Side-chain choices for a minibinder against a Roseivirga LytTR-type domain

The target, an HTH LytTR-type domain-containing protein from Roseivirga: MRKENNILIPTTKGVQLEKIKNILCVCAEGSYSELILTSGAKHMISKNLSNLTSLLPDQTFFRIHSSVIINISHIVEIIENEVVMTNDFHFPIAQRRKKEFLEFLKRNSLAL

The starting minibinder: MLREDIEKLKAEEIDDMIEKLEEVIRKHGFVPYKVEVLYNRTQKATALEFDVKDENGNKYGVDVLVRRSKEDGLLVVRFIDLEPL

A model of the two together, with the target as the first chain:
Amino acid sequence: MRKENNILIPTTKGVQLEKIKNILCVCAEGSYSELILTSGAKHMISKNLSNLTSLLPDQTFFRIHSSVIINISHIVEIIENEVVMTNDFHFPIAQRRKKEFLEFLKRNSLAL
Amino acid sequence: MLREDIEKLKAEEIDDMIEKLEEVIRKHGFVPYKVEVLYNRTQKATALEFDVKDENGNKYGVDVLVRRSKEDGLLVVRFIDLEPL
């Protein structure tokens, strides 16, 4: 299946082009979302996480609990019920989503 | 509306907020039967994920984000979504 390399982020003056690999996570802010890049840059998106889950590449992004989507390419470690990201962000794994998350990781990762 | 009633709520502590949320959920015709408390130290916020049933036994998730307000130090709530389970 073809994978997109870029995402177009709407701005007030136009569109900003970003590489999808540079997206670390997306955090809910009510009806809006905050997209966070590996650089630390942040973008407010006028879409909720449910919308963004359907738009982001489904092999690399997973909604780990109700307020956070993560890019699994930037996971450093999974410890019990938490995910540690490359910039030392820690996110809990919702029990409602844990089984699906572990299956998702196995489908999209090389397990040794 | 469920979102509006939820987003009016204030509480001093998380346990009090959970009780108030359950009351609002019941007012809107749902029966809560499970809640998961997910503290997000990165956002400095707590996600509350309620599992609820409607009158017909259909299951839903009512999901909210709770933060402590800098204005008065009380917990405030943002509605995230209502999703089928």

The binder's four strands and adjoining loops meet a target surface that includes C27, H65, S66, F89, F91 and the basic R63, R96 and R97. All structures and binding effects here are computed predictions, not measurements. Each design makes substitutions in the template, the best binder so far, and is compared with it.

Problem: Is Q43M predicted to make the binder stick better to the target?

Solution: Yes, predicted binding improves. Loop residue Q43 rests on target C27 and hydrogen-bonds to target S67 and the A28 backbone. Methionine keeps only the C27 contact, while binder I80 gains one with target G30. Nonpolar packing apparently suits this spot better than those hydrogen bonds. Q43M joins the template.

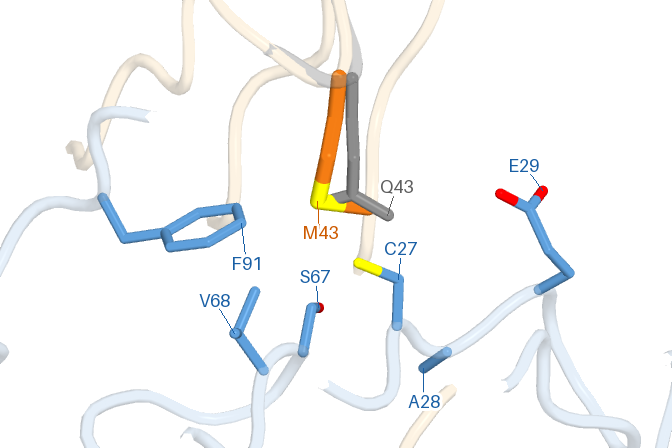
Q43M near target C27, A28 and S67, with the old side chain gray, the new one orange and target residues blue. Each close-up shows one of several predicted models, with close polar atoms joined by dashes; the description keeps to bonds found in a majority of the models.

Problem: Might the E36D/E49R variant be expected to bind more poorly?

Solution: Yes, far poorer binding is expected, and no reliable complex emerges. In the template, E36 on strand 1 lies against target A94 and Q95, while E49 on strand 2 hydrogen-bonds to target S66 and pairs with R96. Aspartate shortens the reach, and arginine brings like charges together; either could be responsible.

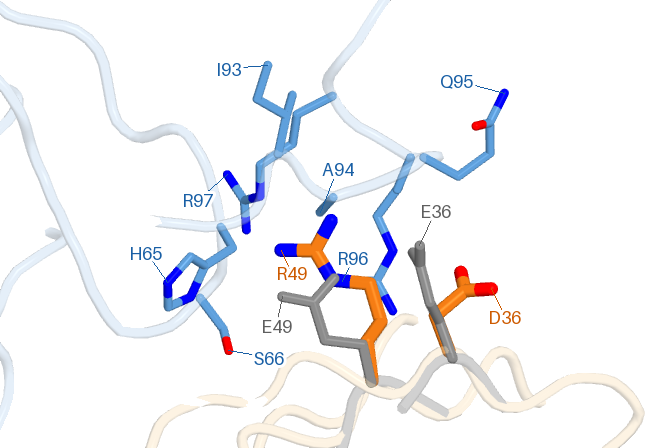
E36D and E49R laid onto the template's pose, near target S66, Q95 and R96.

Problem: Would you expect N40L with E49I to help the binder engage?

Solution: No, it should hinder engagement severely, leaving the placement uncertain. N40, on strand 1, normally touches target F91. Isoleucine cannot reproduce E49's hydrogen bonds or salt bridge, a plausible cost, though N40L may contribute.

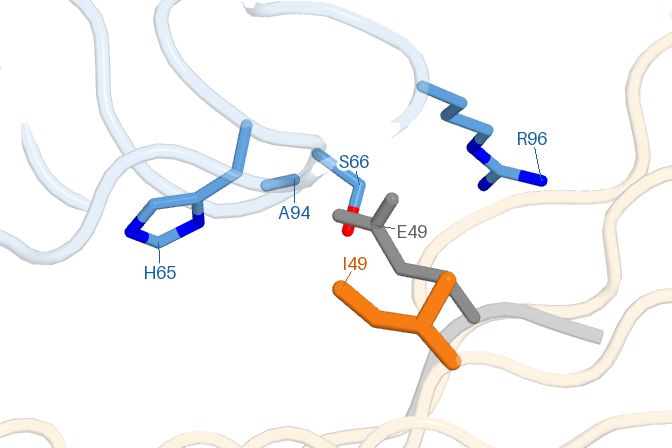
E49I with target H65, S66 and R96.

Problem: Can D63Y/E83D out-bind the template?

Solution: No, it is predicted to fall short. On strand 3, Y63 still touches target S66 but loses the aspartate's salt bridge to R96. On strand 4, the shorter D83 leaves target R96 and R97 for S50 and R63. Binder F50 also loses its backbone hydrogen bond to target R96. Withdrawing both acids from that arginine may explain the decline.

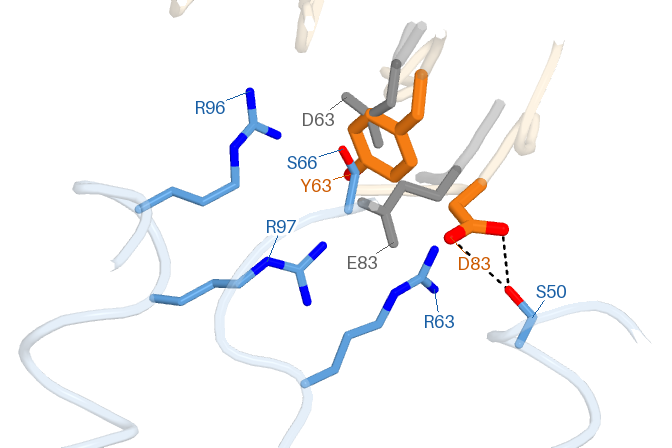
D63Y and E83D with target S50, R63, S66, R96 and R97.

Problem: Does E49L with R67M strengthen predicted binding?

Solution: No, it stays roughly where it was, but the binder sits differently. Binder L49 now touches target R2 and K3, and M67 trades the arginine's salt bridge with target E29 for packing on V15. The tie therefore does not show that the original site tolerates these substitutions. The template stands.

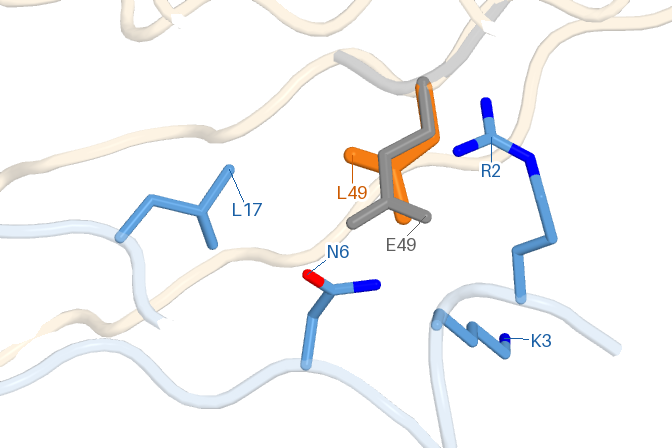
E49L near target R2 and K3, with the old binder laid onto the new pose.

Problem: Might F30Y be expected to weaken binding?

Solution: No, binding should be similar. Neither ring makes a lasting target contact from this loop, so the added hydroxyl probably matters little. The template keeps F30.

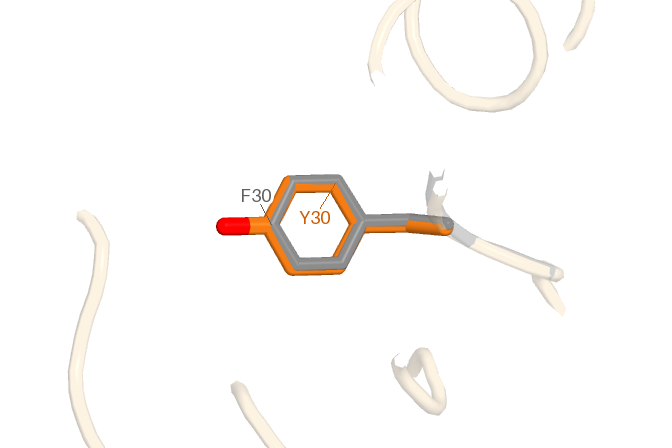
F30Y, with no target residue close enough to draw.

Problem: Would you expect L38I to help engagement?

Solution: No, it should hinder it. L38, on strand 1, nestles against target H65, P92 and A94. Isoleucine, branching nearer the backbone, loses H65, and binder I80 leaves target G30. Despite a new salt bridge from binder D63 to target R97, leucine's shape seems the better fit.

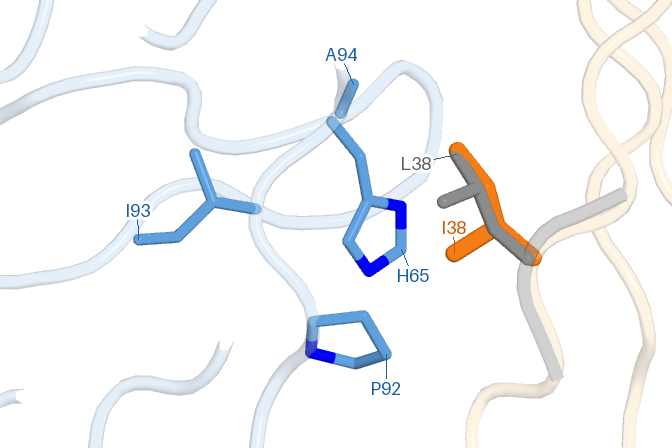
L38I with target H65, P92 and A94.

Problem: Can L65R/R67N outdo the template?

Solution: No, weaker binding is predicted. On strand 3, L65 only grazes target A28 and S67. R65 hydrogen-bonds to the target A28 backbone and takes over the E29 salt bridge that N67 cannot make. However, binder L38 loses target H65, and binder E49 no longer packs against target S66. Relocating the charge may unsettle the wider interface.

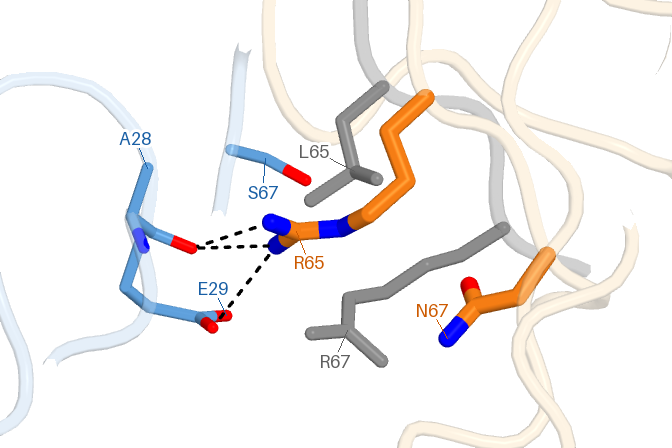
L65R and R67N with target A28, E29 and S67.

Problem: Does N40D with T42Y make the modelled binder stick better?

Solution: Yes, predicted binding improves. D40 keeps target F91 and adds P92 and a hydrogen bond to H65. In the loop, Y42 gives up threonine's hydrogen bond to the target H90 backbone, but extends its packing from target F89 and F91 to C27 and I36, and hydrogen-bonds to K42. A ring with a polar tip plausibly suits this largely nonpolar patch, although neither substitution is tested alone. Both enter the template.

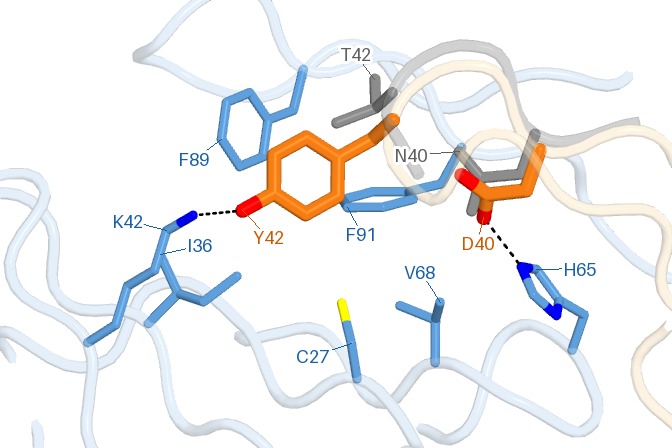
N40D and T42Y with target C27, I36, K42, H65, F89 and F91.

Problem: Might R3L/R78K be expected to bind more poorly?

Solution: No, it should bind better. Position 3, in the binder's first helix, stays clear of the target, and position 78 on strand 4 only brushes target G30 before and after. Binder L65 gains packing on target S67, and binder F79 on target A28 and L49, but the substituted residues' own contacts do not explain the gain. Both are carried forward.

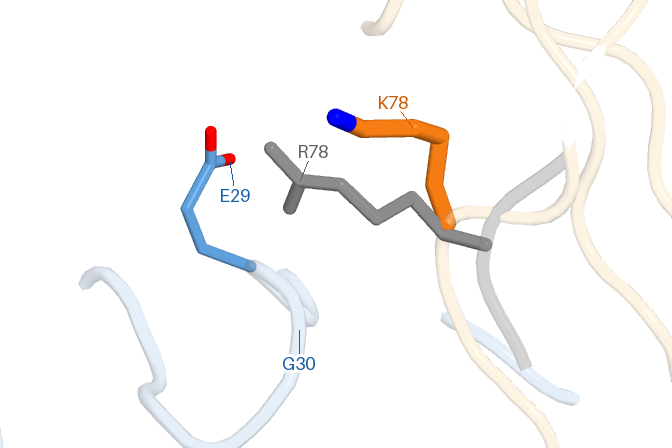
R78K with target E29 and G30.

Problem: Would you expect D51Q with L65Y to aid engagement?

Solution: No, it should hinder it greatly, and no dependable pose is found. Glutamine removes the charge with which D51, on strand 2, pairs with target R96. Tyrosine may crowd target S67, where binder L65 packs. Their separate effects are unknown.

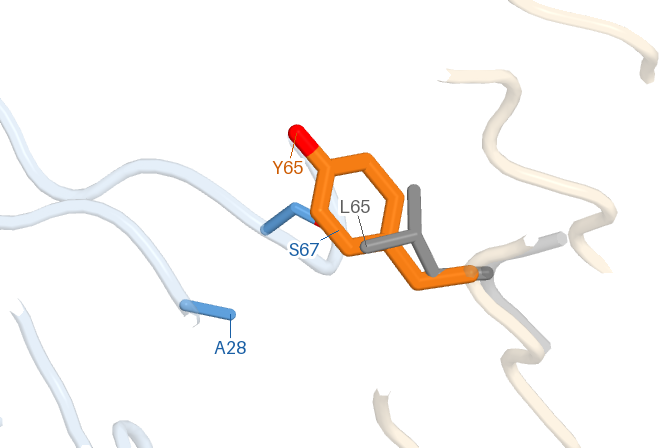
L65Y with target A28 and S67.

Problem: Can E49K out-bind the template?

Solution: No, it is predicted to fall far short, with no convincing placement. E49 now bridges target R96 and R97 while hydrogen-bonding to S66. Lysine would put a positive charge beside both arginines. This lone substitution suggests that the original pose depends on the acid, consistent with every earlier replacement here.

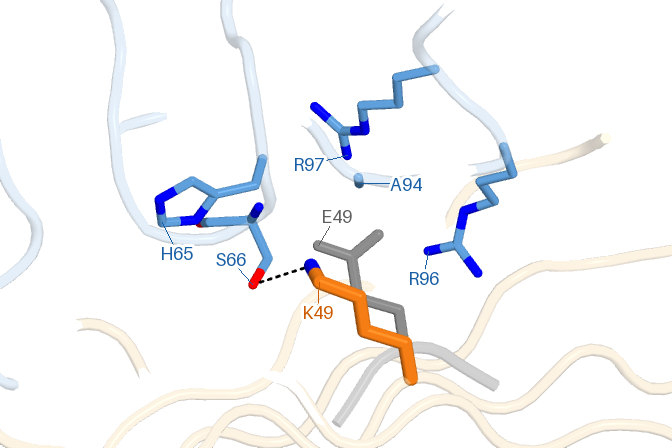
E49K with target S66, R96 and R97.

Problem: Does D40S with G61S improve predicted binding?

Solution: No, it becomes much worse, and the pose is unresolved. Serine may be too short to hold target H65 and F91 as D40 does. G61, on strand 3, skims target R96 and may lack room for a side chain. Either could be the cause.

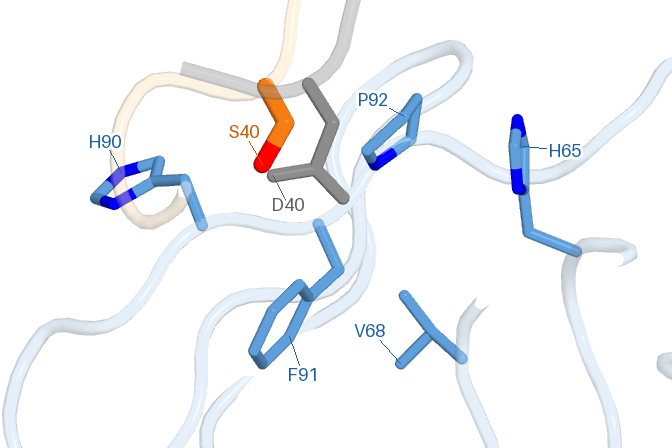
D40S with target H65 and F91.

Problem: Might D51A/D63N be expected to bind less well?

Solution: No, binding should be similar, and the template is retained. A51 loses target R96, as does the binder's F50 backbone. N63 keeps target S66 and swaps its salt bridges with R96 and R97 for a hydrogen bond to R96. Binder E49 and E83 may supply enough negative charge, so losing D51's charge seems insufficient to explain the D51Q/L65Y result.

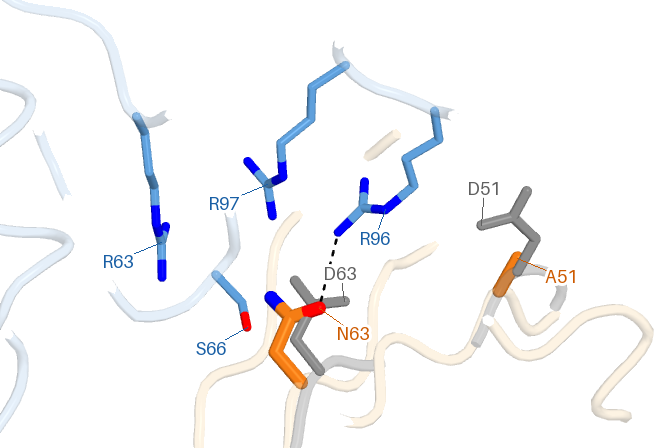
D51A and D63N with target S66, R96 and R97.

Problem: Would you expect V62A to help engagement?

Solution: No, predicted engagement seems unaffected. Either side chain on strand 3 makes only glancing contact with target R96. Binder L65 and F79 lose their packing while binder E83 gains a salt bridge to target R63, changes that may offset each other. V62 stays.

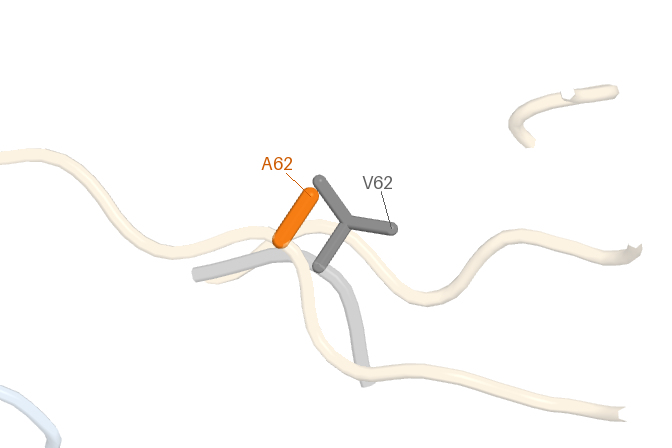
V62A, with no target residue near enough to draw.

Problem: Can F79H beat the template?

Solution: No, it falls short in the prediction. F79, on strand 4, packs against target A28 and L49. Histidine keeps A28 and hydrogen-bonds to the target G30 backbone, but loses the leucine, and binder E49 loses target R97. The larger, nonpolar ring appears to suit this spot better.

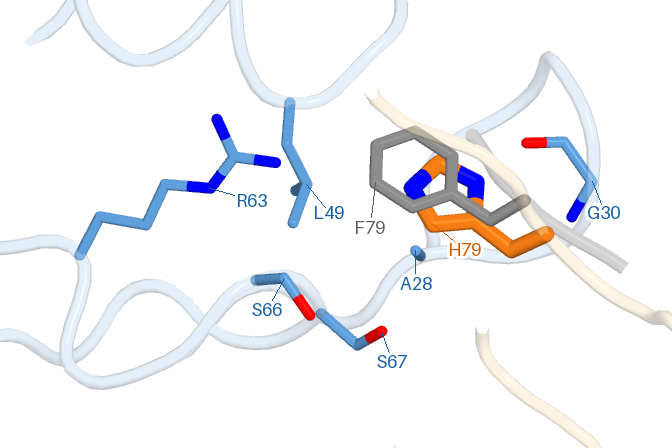
F79H with target A28, G30 and L49.

The best design overall carries R3L, N40D, T42Y, Q43M and R78K. It has a confidently modelled interface and is predicted to bind far better than the starting binder.

Its sequence: MLLEDIEKLKAEEIDDMIEKLEEVIRKHGFVPYKVEVLYDRYMKATALEFDVKDENGNKYGVDVLVRRSKEDGLLVVKFIDLEPL

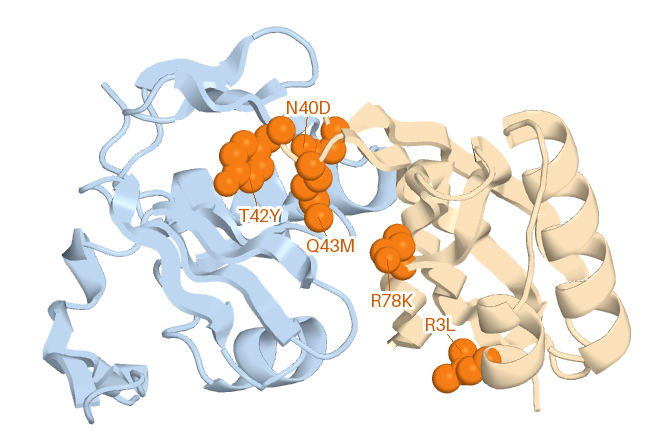
The final complex, with the target pale blue, the binder pale orange and side chains that differ from the start as orange spheres.

The predictions favor acidic binder residues facing target R96 and R97, most clearly E49 and probably E83, while D51 and D63 can give way to alanine and asparagine together. They also favor nonpolar packing: leucine at binder position 38 by target P92 and A94, methionine at 43 on target C27, and phenylalanine at 79 on target A28 and L49. Binder D40 and Y42, supported as a pair, hold target H65 and the patch around F89 and F91.

The predictions argue against a positive charge at binder position 49, isoleucine at 38 and histidine at 79. Larger residues at 65 also look risky, though they appear only in paired substitutions.